Mutations in a minibinder directed at a YCII-related domain-containing protein

Target, a YCII-related domain-containing protein from a Solirubrobacterales bacterium: MTEPVVHHCLFYDYVEDVVDKRAPFRAGHLALARAWKENGRIVMAGALGSPPHGALFIFRVDDPAQVEEFVAADPYVAGEIVTEHRIVPWNVVI

Starting binder, 85 residues: GENFYNFDFAAFLKSPVAKKIRKKAKSKKEAKRELAKQIILNEAPVGMFINGKKFPSREEFLKMSPEEQERVLEKLEEFLKKNPY

Folding the sequences together gives this model.
């Protein structure tokens, strides 16, 4: 019997010209995301759109406060690359 | 933890965030201190290398004694002194 695994989606909206503007913050942002993937809290993450206008991160965490911890630590947020974020519970059925 | 990344100091100094800090500062000395704080508190989700020298993560920095925190900030200020903006 498999226990359901709690997931949350984090959506970012990016500033205009994000590809140029993110440059000073991108290495730190990716290092954070990789650390969270390595410890099992992020399942996968990626940019939305071509060119990108946002991002989606799939978290496997019980408490959405952990997603807010990621947001608070993210160089993209402190660097004003992210204009808005949303955390949405994700009820996995398949 | 054990993860580190290479912080691009020159690129950070050109960012709008760094420019806003410099505009608000009352002196070049205040600007350097505020920029150093911005780096360690907001750009160090894991440990950093800055020109080959190791710096702690934000979490590690916050656990340090006030004396050790001051030494970290002073080291960052030395990089700011060497890279005028």
């Amino acid at each position: 019997m498999t226990e359901p695994v709690v997931h949350h989606c984090l959506f970012y909206d990016y500033v205009e010209d994000v590809v140029d503007k993110r440059a000073p913050f991108r290495a730190g942002h990716l290092a954070l995301a990789r650390a969270w993937k390595e410890n099992g809290r992020i399942v996968m993450a990626g940019a939305l759109g071509s060119p990108p206008h946002g991002a989606l991160f799939i978290f496997r965490v019980d408490d959405p406060a952990q997603v807010e911890e990621f947001v608070a630590a993210d160089p993209y947020v402190a660097g004003e690359i992210v204009t808005e974020h949303r955390i949405v519970p994700w009820n996995v059925v398949i | 933890g054990e993860n580190f990344y290479n912080f691009d100091f020159a690129a950070f100094l050109k960012s709008p965030v760094a420019k806003k800090i410099r505009k608000k500062a009352k002196s070049k000395k205040e600007a350097k201190r505020e920029l150093a704080k911005q780096i360690i508190l907001n750009e160090a989700p894991v440990g950093m290398f800055i020109n080959g020298k190791k710096f702690p993560s934000r979490e590690e920095f916050l656990k340090m004694s006030p004396e050790e925190q001051e030494r970290v900030l002073e080291k960052l200020e030395e990089f700011l002194k060497k890279n005028p903006y």

The site is largely helical and nonpolar. One target stretch presents Pro24, Phe25, Ala27, Gly28, Ala31 and Leu32, and another presents Ala73, Pro75, Ala78 and Gly79, followed by the acidic loop residue Glu80. All structures and binding effects described here are computed, and none has been measured.

Step 1 makes F49I in the binder's second strand, and the modelled interface deteriorates sharply against the starting design. Phe49 has no stable contact with the target, yet the isoleucine variant cannot be placed reliably. Contacts do not explain this; the ring may support the binder's own fold.

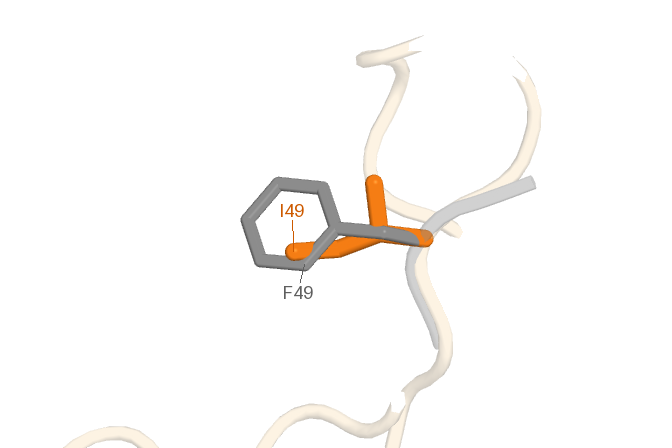
F49I, overlaid on the earlier pose, with the old side chain gray and the new one orange; target residues, blue in these close-ups, are too distant to appear. Throughout, dashed lines are the polar contacts of just the one model drawn; a bond that most other predictions lack is treated as absent in the text.

Step 2, V17R/P45R, is predicted to be very damaging. Val17 in the binder's second helix lies against target Gly79 and Glu80, while Pro45, in a loop, meets target Leu32, Ala73 and Pro75. With the arginines, no dependable binding mode emerges. Either long, charged side chain could fit poorly where a compact nonpolar one sat.

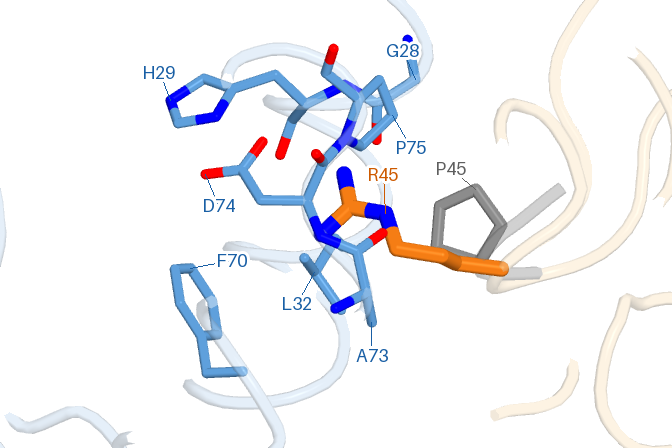
P45R, overlaid on the earlier pose, near target Leu32, Ala73 and Pro75.

With A11R/V17A/K20R in step 3, predicted affinity falls steeply. Beforehand, binder Ala11 touches target Pro24, Val17 covers Gly79 and Glu80, and Lys20 forms a salt bridge with Glu80. Afterwards the binder's position is uncertain. Arg20 keeps the positive charge, but any of the three mutations could be responsible.

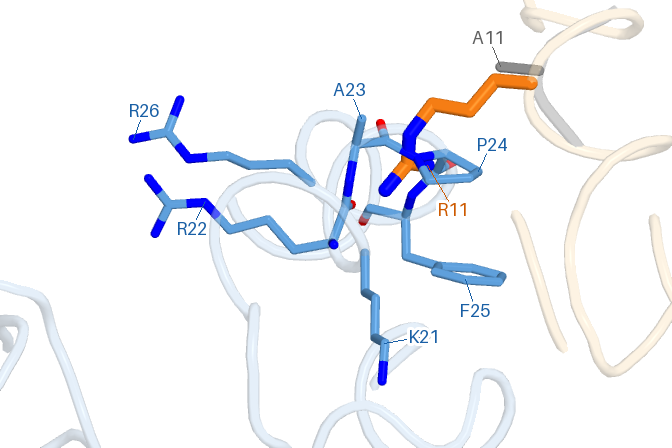
A11R, overlaid on the earlier pose, beside target Ala23, Pro24 and Phe25.

N6E, in step 4, comes out far behind in the prediction. Asn6 in the binder's first strand only grazes target Ala27, and the glutamate variant has no well-defined placement. So faint a contact does not account for the loss, although the added charge may be unfavorable there.

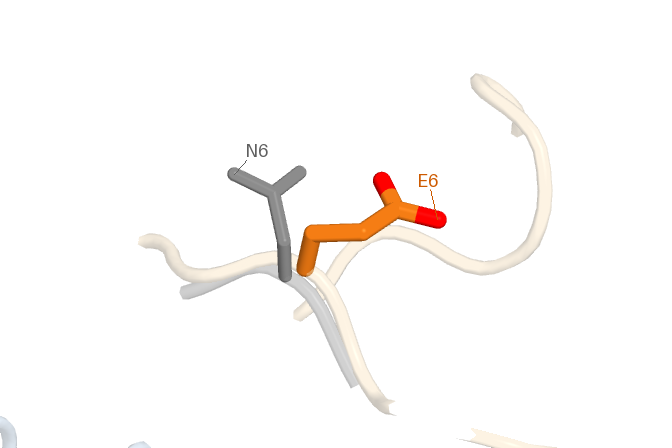
N6E, with no target residue near enough to be drawn.

Step 5 combines N3R/V17D and is expected to reduce affinity greatly. Binder Asn3 lies at the fringe, just reaching target Ala35 and Glu38, whereas Val17 rests on Gly79 and Glu80. No convincing complex is predicted for the variant. Aspartate beside Glu80 could be repulsive, but its effect cannot be separated from that of Arg3.

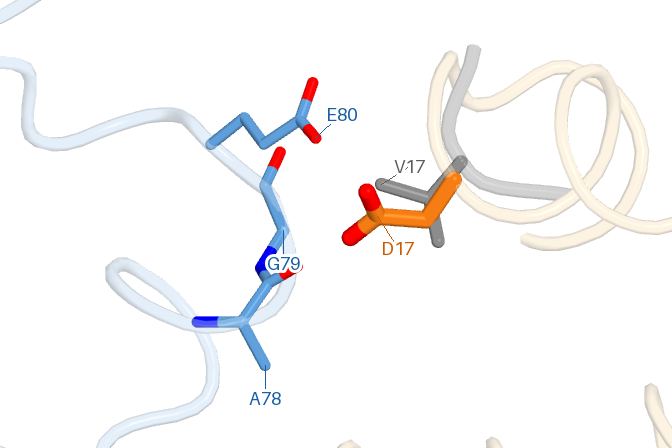
V17D, overlaid on the earlier pose, with target Ala78, Gly79 and Glu80.

In step 6, Y5M/P45W, the modelled interface deteriorates severely. Tyr5 of the binder's first strand lies across target Ala27, Gly28 and Ala31, small residues that leave room for a flat ring. The variant, which cannot be positioned with confidence, gives up that ring and puts a bulky tryptophan where Pro45 met target Leu32, Ala73 and Pro75. Both replacements are hydrophobic, which suggests that shape also matters.

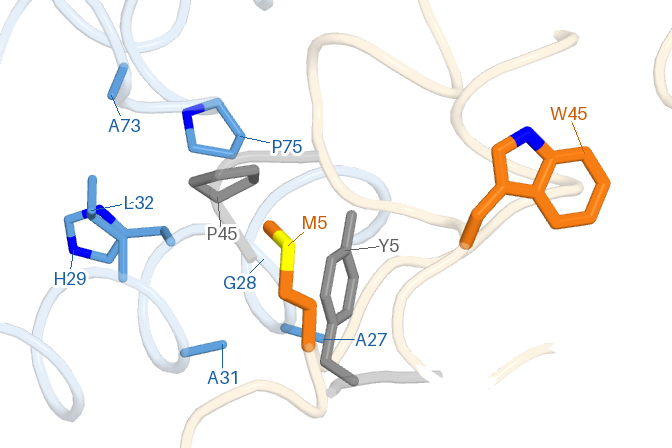
Y5M/P45W, overlaid on the earlier pose, with target Ala27, Gly28, Ala31, Leu32, Ala73 and Pro75.

For N42D/E43R in step 7, predicted affinity drops a long way. Asn42 in the binder's third helix contacts target Ala78, and Glu43 in the adjoining loop contacts Phe25. The variant's placement is unresolved. Adding one charge and reversing another may suit this nonpolar patch poorly.

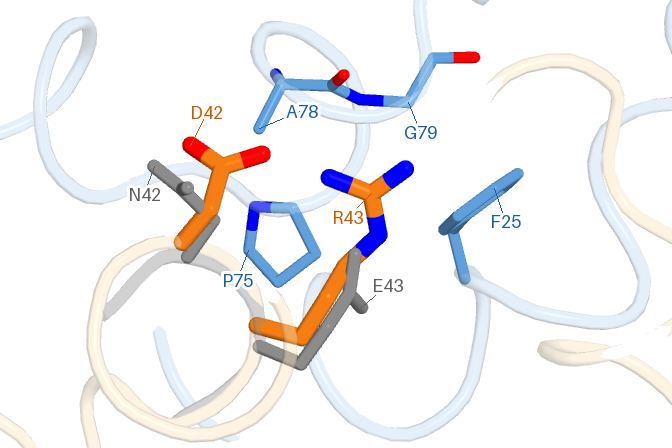
N42D/E43R, overlaid on the earlier pose, with target Phe25, Pro75, Ala78 and Gly79.

Step 8, N3M/A11K, also comes out far behind the starting design in the prediction. It alters binder Asn3, on the margin by target Ala35 and Glu38, and Ala11, against target Pro24, and it leaves no reliable complex. As in step 3, a positive charge at position 11 accompanies the loss without being tested alone.

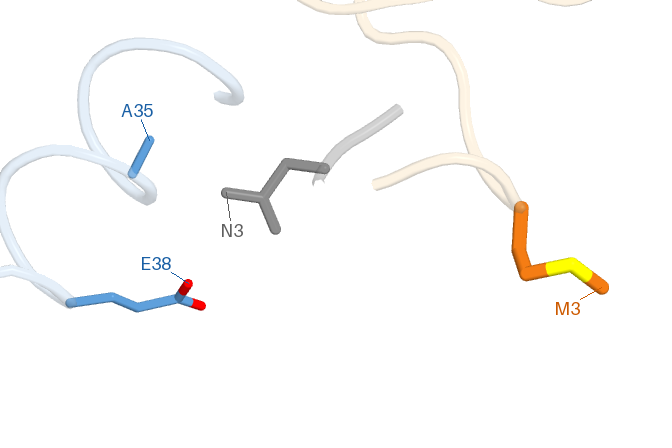
N3M, overlaid on the earlier pose, near target Ala35 and Glu38.

Step 9 introduces K23R/Q38F, and the modelled interface improves greatly. Binder position 23 makes no lasting target contact as either lysine or arginine. In the third helix, Gln38 hardly reaches target Ala78, whereas Phe38 sits against it. A ring covering the alanine methyl group is a plausible source of the gain, though Arg23 may contribute indirectly. Both mutations are kept in what is now the best design so far.

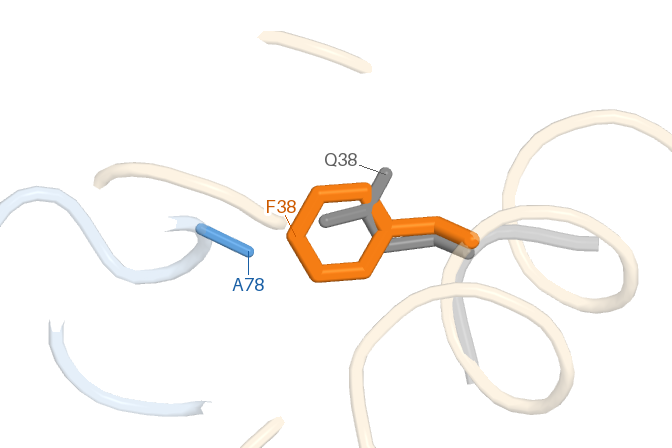
Q38F beside target Ala78.

E43V, in step 10, is predicted to be highly damaging relative to that design. Binder Glu43 lies against target Phe25 and Pro75, but Val43 only brushes Gly28 and Pro75. A new contact between binder Val46 and target Ala31 does not compensate. The short, branched side chain apparently lacks the reach to engage Phe25.

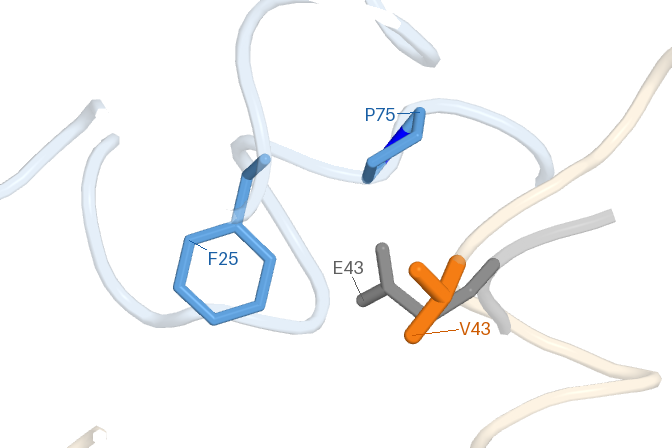
E43V with target Phe25 and Pro75.

Step 11 tries F38L, and predicted affinity falls sharply. Phe38 covers target Ala78, while the leucine variant finds no dependable placement despite retaining Arg23. Hydrophobicity alone therefore seems insufficient. Taken with the faint contact of glutamine, this points to a need for the size or flat face of the ring.

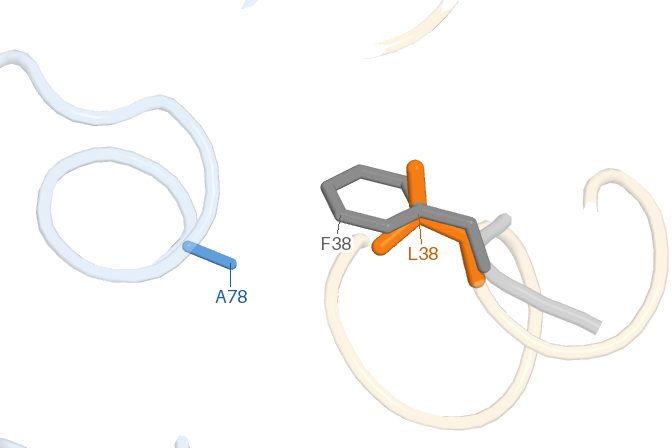
F38L next to target Ala78.

V17A/K20L in step 12 is expected to reduce affinity substantially. It shortens the binder side chain lying on target Gly79 and Glu80 and removes the charge that pairs with Glu80, and the binding mode becomes uncertain. Lost packing, the lost salt bridge or both could be the cause.

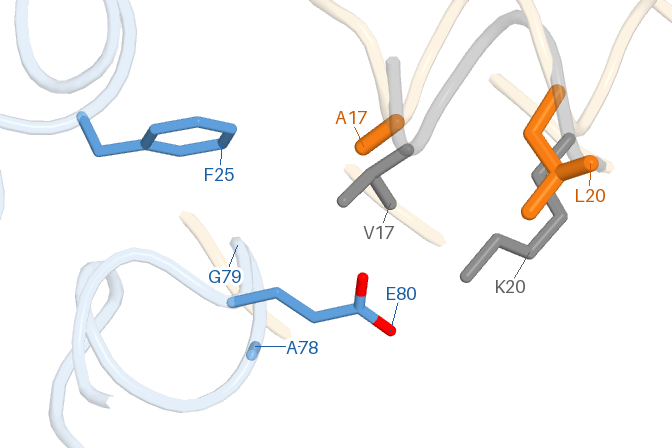
V17A/K20L with target Phe25, Ala78, Gly79 and Glu80.

Step 13, E43Q, comes out far ahead in the prediction. Binder Gln43 contacts target Phe25 and Pro75 just as Glu43 does, so the gain does not arise from new partners. Glutamine keeps the reach that valine lacks while shedding the charge, which probably lowers the cost of burying it against these nonpolar rings. The best design so far now carries K23R/Q38F/E43Q.

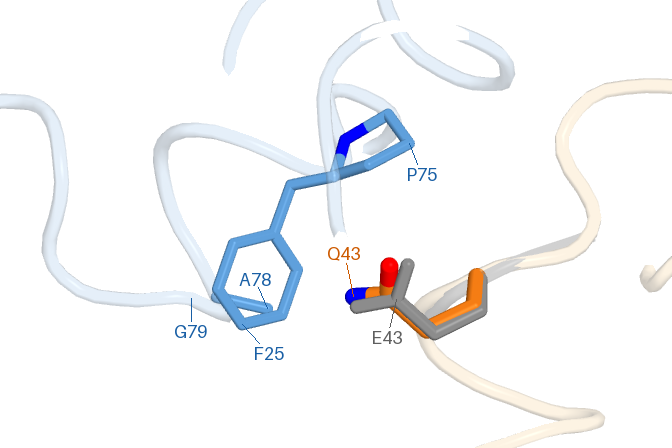
E43Q with target Phe25, Pro75, Ala78 and Gly79.

With Y5W/K20R in step 14, the modelled interface deteriorates markedly. Binder Trp5 still lies over target Ala27, Gly28 and Ala31, and Arg20 still forms the salt bridge with Glu80. The contacts thus offer no explanation, and it is unclear which of these conservative mutations is costly.

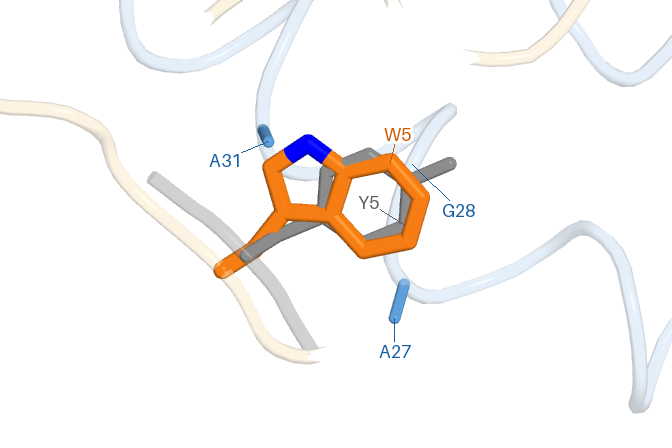
Y5W over target Ala27, Gly28 and Ala31.

Y5R alone, in step 15, is predicted to be strongly damaging. Where binder Tyr5 spans target Ala27, Gly28 and Ala31, arginine retains only Ala27 and brings its positive charge close to target Arg34. Poorer coverage of the helix and charge repulsion probably both contribute.

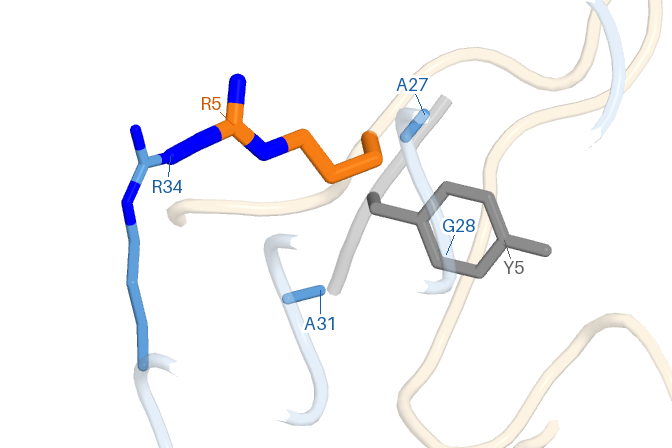
Y5R with target Ala27, Gly28, Ala31 and Arg34.

In step 16, Y5H/N6H/S15D, predicted affinity falls heavily. The binder loses the tyrosine over target Ala27, Gly28 and Ala31, the asparagine skimming Ala27, and the loop serine against Phe25, and it can no longer be placed reliably. A smaller, more polar ring at position 5 and a charge beside Phe25 are both plausible liabilities.

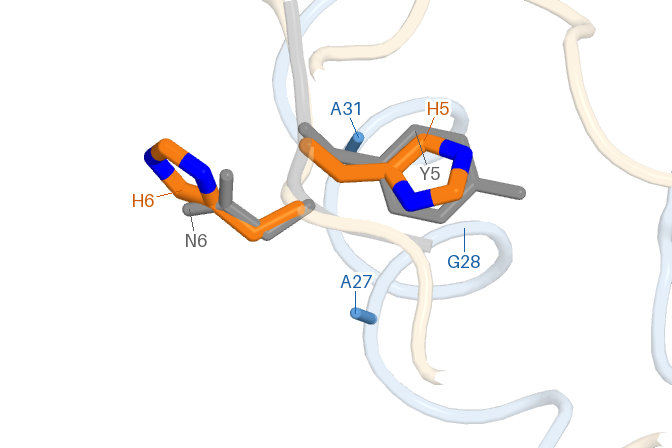
Y5H/N6H near target Ala27, Gly28 and Ala31.

Step 17, A11L/S15A/N42T, is predicted to be advantageous, though by less than the gains in steps 9 and 13. Binder Leu11 keeps alanine's contact with target Pro24 and extends to Ala23. Ala15 touches Pro24 as well as the Phe25 that serine met, and Thr42 takes over from asparagine on Ala78. Each mutation adds nonpolar character against a nonpolar surface, a likely reason for the gain, but their separate shares are unknown. All three are retained.

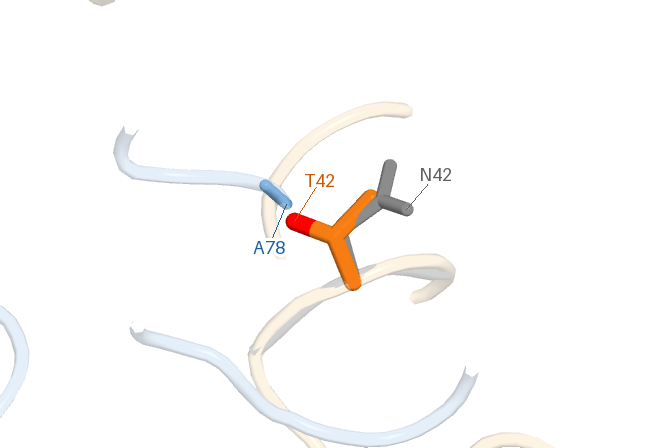
N42T beside target Ala78.

The best design overall carries A11L/S15A/K23R/Q38F/N42T/E43Q. It comes out far ahead of the starting design in the prediction, and its interface is modelled with confidence.

Final binder: GENFYNFDFALFLKAPVAKKIRRKAKSKKEAKRELAKFIILTQAPVGMFINGKKFPSREEFLKMSPEEQERVLEKLEEFLKKNPY

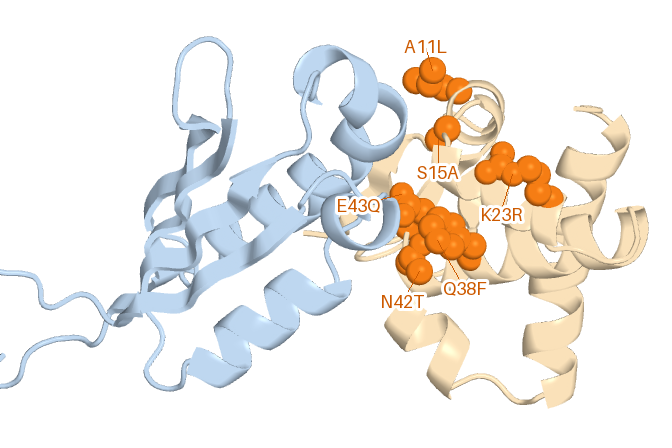
The whole final complex, with the target pale blue, the binder pale orange and side chains that differ from the start shown as orange spheres.

The predictions favor a binder that covers this target's nonpolar surface with closely fitting, mostly uncharged side chains. The best-supported choices are Tyr5 across target Ala27, Gly28 and Ala31, Phe38 on target Ala78, and the long, neutral Gln43 against target Phe25 and Pro75. Binder Leu11 and Ala15, around target Ala23, Pro24 and Phe25, are favored as a group with Thr42 on Ala78. The interface also rests on binder Phe12 against Phe25, Val17 against Phe25, Gly79 and Glu80, Pro45 against Leu32 and Pro75, and Lys20 paired with Glu80, although none of these is tested alone.

The predictions argue against arginine at binder position 5, glutamate at 6, leucine at 38, valine at 43 and isoleucine at 49, even though position 49 has no stable target contact. New charges at positions 11, 15, 17, 42 and 45 also look unfavorable, but only on the evidence of combined mutations. Binder Glu59 remains close to target Glu69, a pairing of like charges whose effect is untested.